# Side-chain swaps in a nanobody against an Acinetobacter winged-helix protein

The starting design was a nanobody modelled with its CDR3 loop, CDR2 and part of its framework against a winged helix-turn-helix domain-containing protein from Acinetobacter. All structures and binding effects here were computed, not measured, and may be mistaken.

Target: MDHSHIAAFQRFIAVIKAVANLPVATVKEVRNSAIPNLSCRQVQIYLKNLVETGYLRAVGNGSSEYRYYLTEQSKQLFNVTGEQS

Starting nanobody: QWQLVESGGGLVQAGGSLRLSCTASGFTFSNYNMGWYRQTAGNEREWVAAITTGGSTFYADSVKGRFTISRDNAKNTVYLQMNSLKPEDTAVYYCAAKEASLFSYYESDLYWGQGTPVTVSS

Folding the sequences together gives this model.
Amino acid sequence: MDHSHIAAFQRFIAVIKAVANLPVATVKEVRNSAIPNLSCRQVQIYLKNLVETGYLRAVGNGSSEYRYYLTEQSKQLFNVTGEQS
Amino acid sequence: QWQLVESGGGLVQAGGSLRLSCTASGFTFSNYNMGWYRQTAGNEREWVAAITTGGSTFYADSVKGRFTISRDNAKNTVYLQMNSLKPEDTAVYYCAAKEASLFSYYESDLYWGQGTPVTVSS
């Protein structure tokens, strides 16, 4: 197992980074920002997995587009948050 | 203290137009991404549109082509031009702000206005 796992890892990282930086992170906007060569359905799979594993949170219902946010778990990947002087 | 004040809501007939404004104070407006959300009773807040500090715009599919978000940094104001209004657009519309350099974990972490009601009659 080598290149397929690395590619998936790179896509997960790109998705989390897109959610962190977008003003609103919908499936379409994450795709366009992180992995524009994949379909929205393919990107949705990454988003779903990240929600299921606790790295992202999804907000919405069946009448509106879902929006994705970081969790405390994903914050630990990007930033050190602590008390500053 | 920071403040977001929406205005421009009201009653309008289907097919009509309305322009919402949101004026900000108490923070450096040009450093914030701005957005519009809407909510009907008993439902979760629905995202409508967003505009970045750099002027890039984003729209929910339900309003694309009908609504236009814009900002005027000199006036600390974000606008939502709503055209071809439908009864389904009836909601309380909220302005929201998020500093572009900061993460947020919940929508409650954003700066929120108090909302302006919009009613679209058939």

Residues are numbered sequentially along each chain, without an antibody scheme. In CDR3, Phe103 and Tyr105 lay against target Leu70 and nearby helices, while Tyr106 and Glu107 met the target's strands. CDR2 covered target Pro23, and framework Trp47 rested on target Val24, Thr26 and Arg67.

Each mutant was built from and compared with the best design so far, called the reference.

## 1. Phe103Ser + Ser104Thr + Tyr106Asn

Phe103 touched target Ala20, Leu70 and Phe78, Ser104 grazed target Tyr69 and Leu70, and Tyr106 leaned on target Arg57. These swaps were predicted to impair binding. No reliable pose emerged, though losing two aromatic rings may have cost packing.

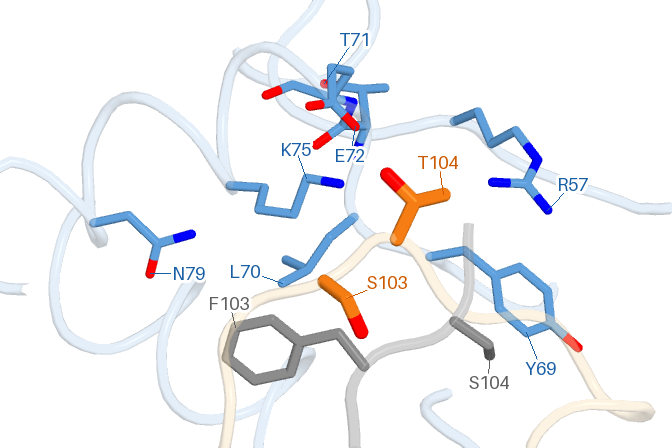
Phe103Ser and Ser104Thr near target Tyr69 and Leu70, with old side chains gray, new ones orange and target residues blue. Here and below, any dashes link polar atoms that lie close in one sampled model; some don't hold up in repeat predictions, and the text doesn't count them.

## 2. Tyr105Arg

Tyr105 rested against target Leu70, Thr71 and Lys75. Compared with the reference, arginine was predicted to reduce affinity. Its placement was uncertain, but a positive charge beside target Lys75 may be a poor substitute for a ring.

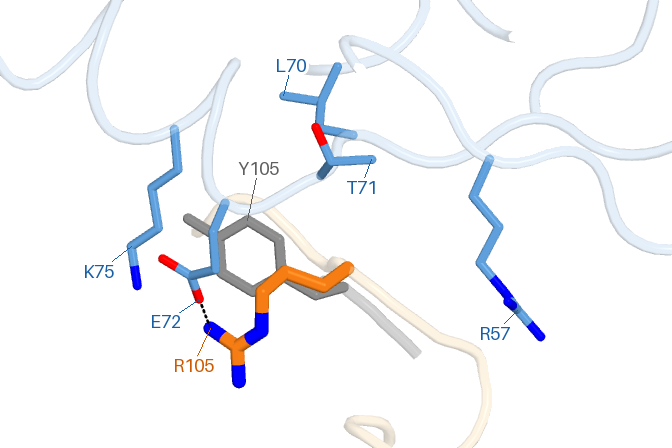
Tyr105Arg beside target Leu70, Thr71 and Lys75.

## 3. Asn33Met + Tyr105Asp + Tyr106Glu

Asn33, in CDR1, touched target Pro23, while the tyrosines covered target Leu70, Thr71, Lys75 and Arg57. Against the reference, this mutant's predicted binding was judged worse. It had no dependable pose; perhaps acids could not replace aromatic packing, even near positive residues.

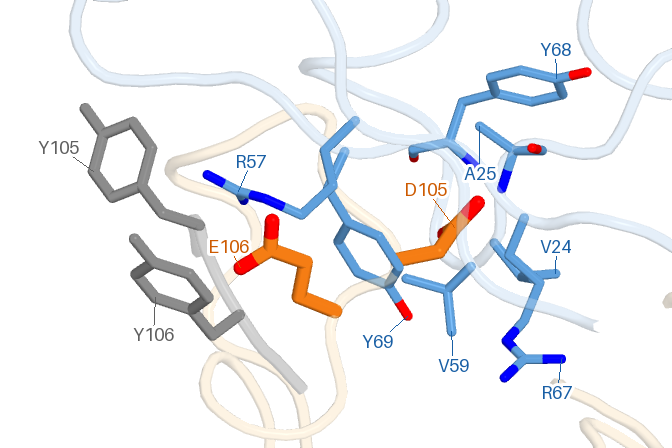
Tyr105Asp and Tyr106Glu laid onto the reference pose, with target Arg57, Arg67 and Tyr69.

## 4. Ala50Phe + Phe58His + Phe103Thr

Ala50 and Phe58 in CDR2 met target Pro23, and Phe103 occupied the hydrophobic patch around target Leu70. Adding these swaps was expected to weaken binding. With the pose unresolved, crowding at Pro23 and lost packing were both plausible causes.

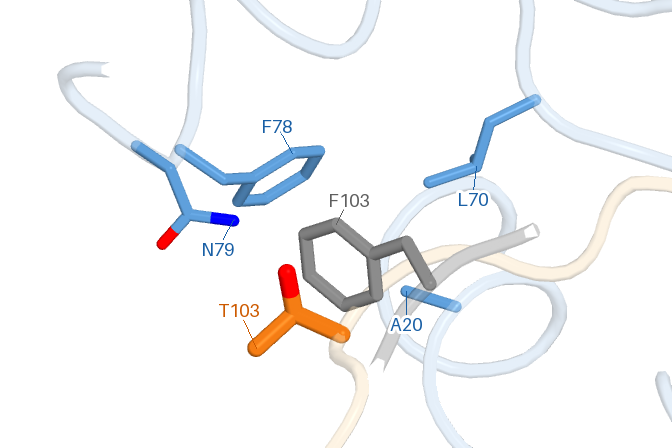
Phe103Thr overlaid on the reference pose, near target Ala20, Leu70 and Phe78.

## 5. Phe103Arg

This swap replaced the ring lying on target Ala20, Leu70 and Phe78. In summary, the prediction was a large improvement, and the mutant became the reference.

Arg103 kept those contacts and reached the target's C-terminal tail, forming a salt bridge with Glu83, hydrogen-bonding to the Gln84 backbone and touching Ser85. Neighboring Ser104 gained packing against target Tyr69 and a backbone hydrogen bond with target Leu70. Arginine likely suited the site because its hydrocarbon stem could cover the patch while its charged tip found polar partners beyond.

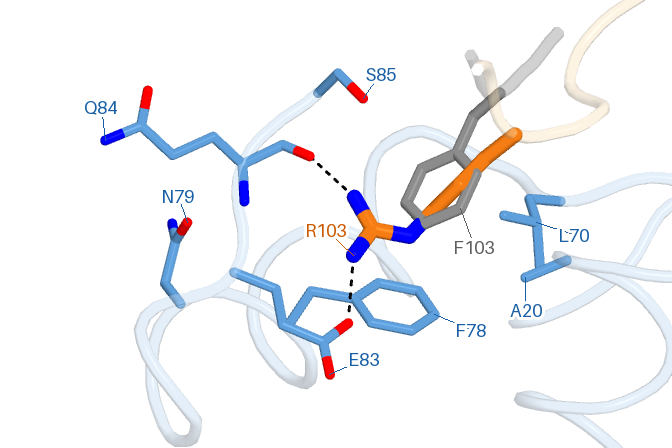
Phe103Arg with target Ala20, Leu70, Phe78, Glu83 and Gln84.

## 6. Leu102His + Tyr106Ala + Glu107Tyr

Leu102 brushed target Ala20 and Ser85, and Tyr106 now hydrogen-bonded to target Arg57. Glu107 had a salt bridge to target Arg67 and a hydrogen bond to target Tyr69. The combination was computed to impair binding severely. No pose was trustworthy, but removing the acid and the ring may have loosened the hold on the target's strands.

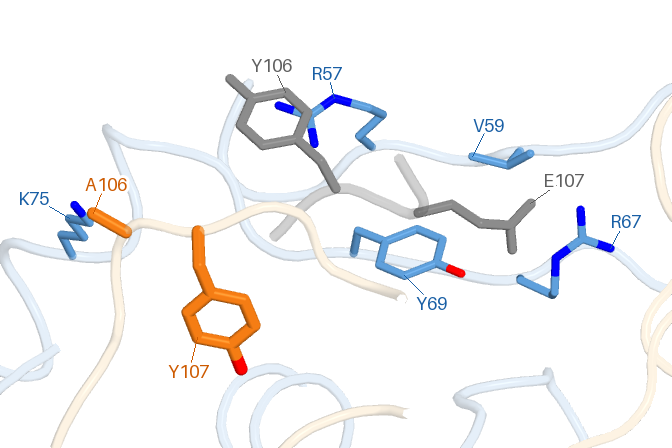
Glu107Tyr and Tyr106Ala on the reference pose, with target Arg57, Arg67 and Tyr69.

## 7. Leu102His + Tyr105Ala + Glu107Arg

Leu102 was peripheral, whereas Tyr105 covered target Leu70 and Glu107 paired with target Arg67. Relative to the reference, these swaps were predicted to reduce affinity sharply. The contacts could not be assigned, though turning a salt bridge into facing positive charges could have compounded the loss of a ring.

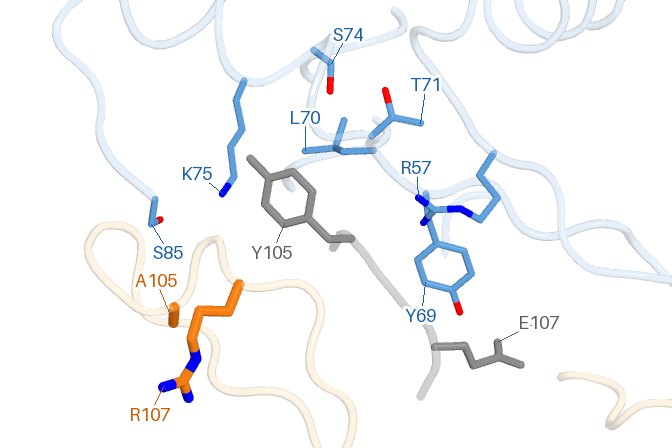
Tyr105Ala and Glu107Arg on the reference pose, near target Tyr69, Leu70 and Lys75.

## 8. Phe58Tyr + Arg103Lys + Tyr106Val

Phe58 lay on target Pro23 and Glu29, Arg103 spanned the target's hydrophobic patch and tail, and Tyr106 bonded to target Arg57. This mutant's modelled binding was judged worse than the reference's.

Tyr58 packed as before. Lys103 retained target Ala20 and the Glu83 salt bridge but lost Leu70, Phe78, Gln84 and Ser85. Val106 touched target Arg57 without a hydrogen bond, and Tyr105 slipped off target Thr71. Charge alone apparently could not reproduce arginine's contacts, although valine may share the blame.

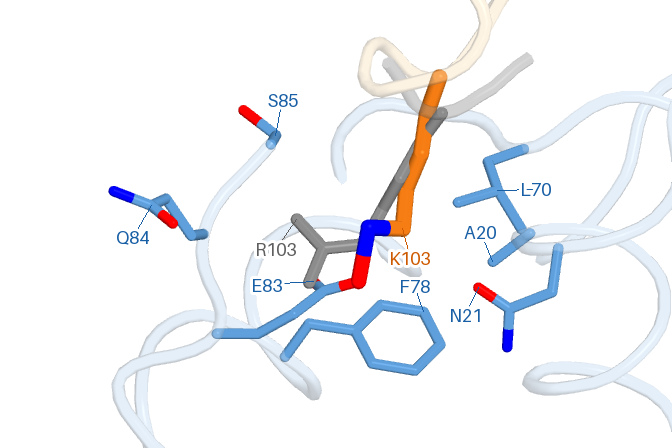
Arg103Lys with target Ala20, Phe78 and Glu83.

## 9. Ser104Asp + Tyr105Arg + Tyr106Ser

Ser104 paired with the target's Leu70 backbone, and both tyrosines hydrogen-bonded to target Arg57, Tyr105 through a backbone bond. Introducing these swaps was expected to make binding much weaker. No convincing pose remained, possibly because both rings were gone.

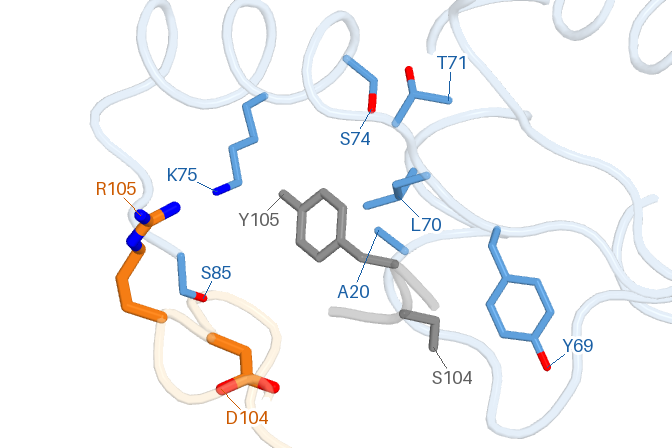
Tyr105Arg and Ser104Asp on the reference pose, beside target Tyr69, Leu70 and Lys75.

## 10. Arg103Phe + Tyr106Asp + Glu107Gln

Arg103 and Glu107 formed salt bridges with target Glu83 and Arg67, while Tyr106 lay on target Arg57. The computed verdict was a large setback. The pose was uncertain, but neither phenylalanine nor glutamine can form a salt bridge, which may explain part of the drop.

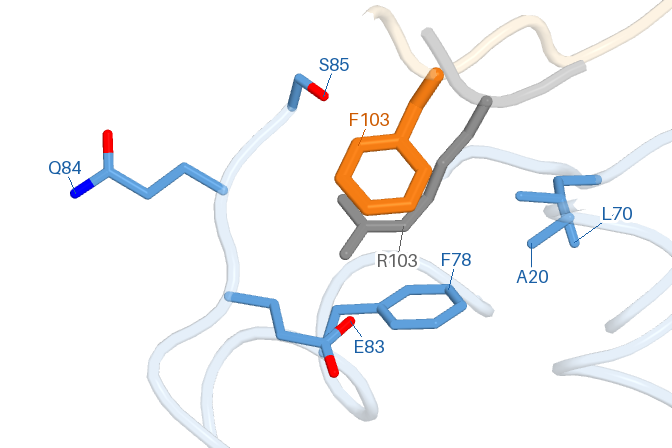
Arg103Phe on the reference pose, with target Leu70, Phe78 and Glu83.

## 11. Arg103Tyr + Tyr105Val + Tyr106Asp

Arg103 reached target Glu83, Tyr105 met target Leu70 and Lys75, and Tyr106 engaged target Arg57. These swaps were predicted to harm binding greatly. No firm pose was available, though a lost charge pair and thinner packing were likely contributors.

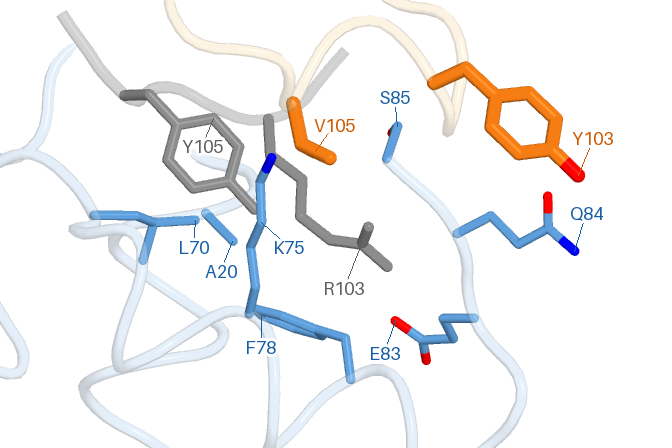
Arg103Tyr and Tyr105Val on the reference pose, near target Leu70, Lys75 and Glu83.

## 12. Glu99Asp

Glu99, in CDR3, had no lasting contact with the target. Shortening it was predicted to leave affinity about the same, so the reference kept glutamate. Asp99 also lacked a steady partner, which presumably explains the tolerance.

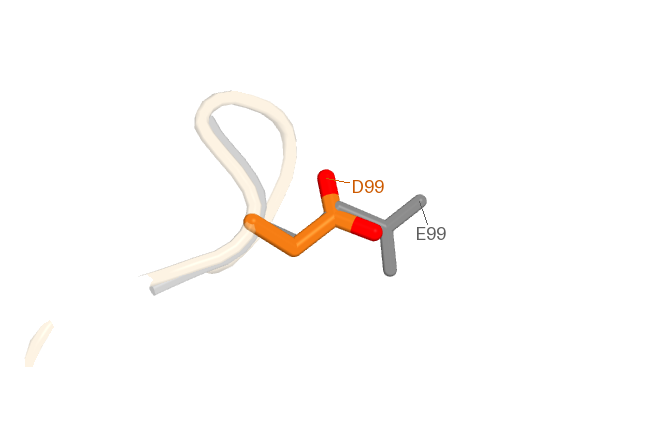
Glu99Asp, with no target residue close enough to draw.

## 13. Asn33Ile + Arg103Val + Tyr105Phe

Asn33 now only skimmed target Pro23, while Arg103 held the target's tail and Tyr105 lay against target Leu70. Set against the reference, predicted binding was judged far worse, with no settled pose. Valine lacks arginine's reach and charge, a plausible cause, but the swaps' effects could not be separated.

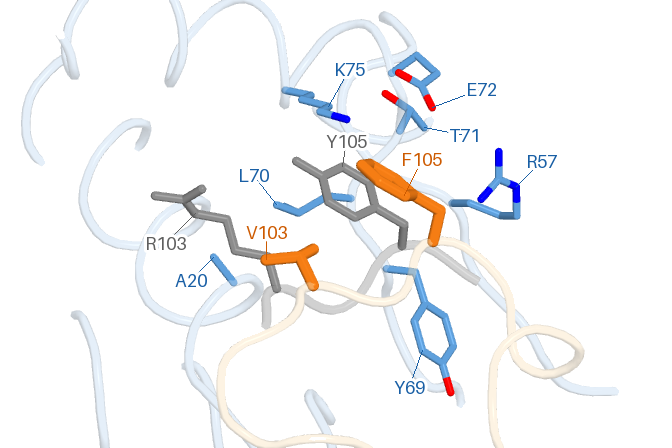
Tyr105Phe and Arg103Val with target Ala20, Leu70 and Lys75.

## 14. Arg103Asn + Ser104Leu + Glu107Ile

The original residues bonded to target Glu83, Leu70 and Arg67, respectively. Making these swaps was expected to weaken binding substantially. The nanobody could not be placed reliably; losing both charged side chains may have mattered, as might leucine's bulk.

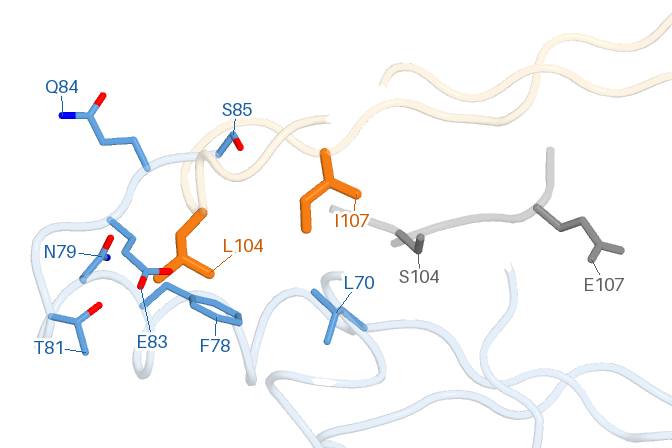
Glu107Ile and Ser104Leu on the reference pose, with target Leu70, Phe78 and Glu83.

## 15. Phe58Lys

The Phe58 ring sat against target Pro23 and Glu29. In short, lysine was a large predicted setback. Its contacts were unresolved, but aromatic rings stack well on proline, and any attraction to Glu29 seemingly failed to compensate.

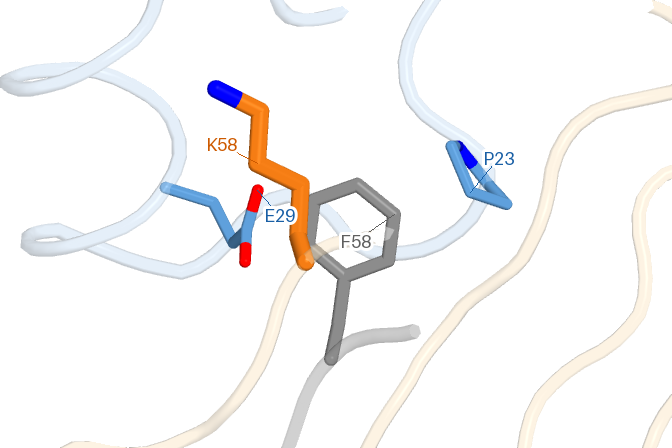
Phe58Lys beside target Pro23 and Glu29.

## 16. Phe58Tyr + Ser104Asn + Leu110Tyr

Phe58 covered target Pro23 and Glu29, Ser104 met target Tyr69 and Leu70, and Leu110 in CDR3 had no consistent target contact. Together, the swaps were predicted to improve binding, and all were kept.

Tyr58 preserved the ring's packing. Asn104 retained serine's contacts, added hydrogen bonds to the backbone of target Val19 and Leu22, and paired backbone to backbone with target Ala20. Tyr110 packed against and hydrogen-bonded to target Tyr69. Elsewhere, Tyr106 gained a hydrogen bond to target Glu72, although framework Arg45 came near the like-charged target Arg67. The richer hydrogen bonding likely helped, but no swap was tested alone.

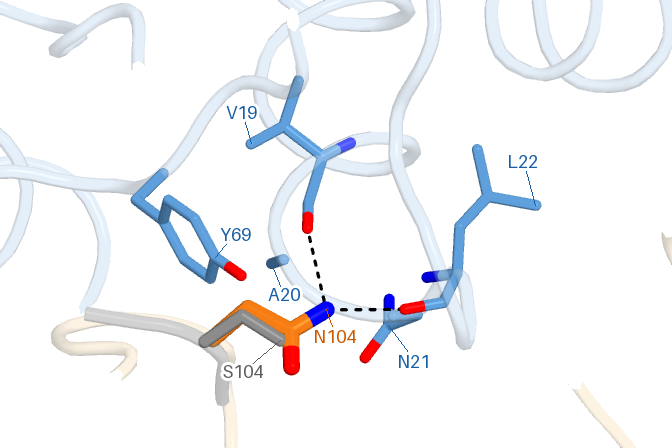
Ser104Asn with target Val19, Ala20, Leu22 and Tyr69.

## The top-ranked design

Mutant 16, carrying Phe58Tyr + Phe103Arg + Ser104Asn + Leu110Tyr, ranked highest, with predicted binding far better than the start's.

Final nanobody: QWQLVESGGGLVQAGGSLRLSCTASGFTFSNYNMGWYRQTAGNEREWVAAITTGGSTYYADSVKGRFTISRDNAKNTVYLQMNSLKPEDTAVYYCAAKEASLRNYYESDYYWGQGTPVTVSS

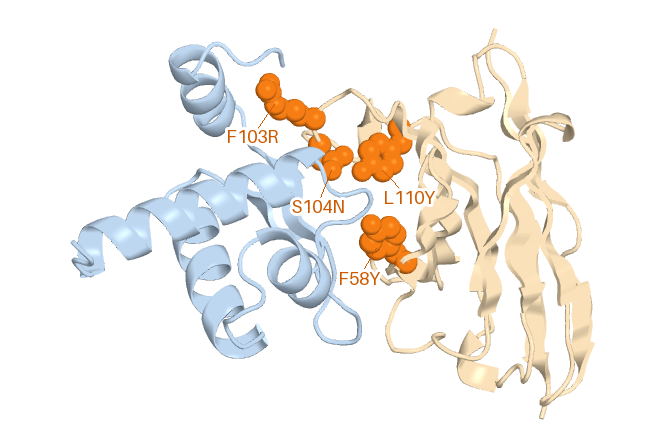
The final complex, with the target pale blue, the nanobody pale orange and side chains that differ from the start as orange spheres.

## What this target wants

The predictions most clearly favored arginine at binder position 103, long enough to cross target Ala20, Leu70 and Phe78 and pair with Glu83. Single swaps also supported aromatic rings at 58, over target Pro23, and at 105, against target Leu70 and Lys75.

Evidence from combined swaps was less direct. It favored keeping Tyr106 on target Arg57 and Glu107 against target Arg67, with Asn104 bonding to the target's backbone and Tyr110 meeting target Tyr69. Framework contacts such as Trp47 persisted but were never varied.

The predictions argued against lysine at 58, arginine at 105, and combinations that stripped CDR3 of its tyrosine rings or salt bridges. They favored side chains that preserved existing packing while adding polar contacts around it.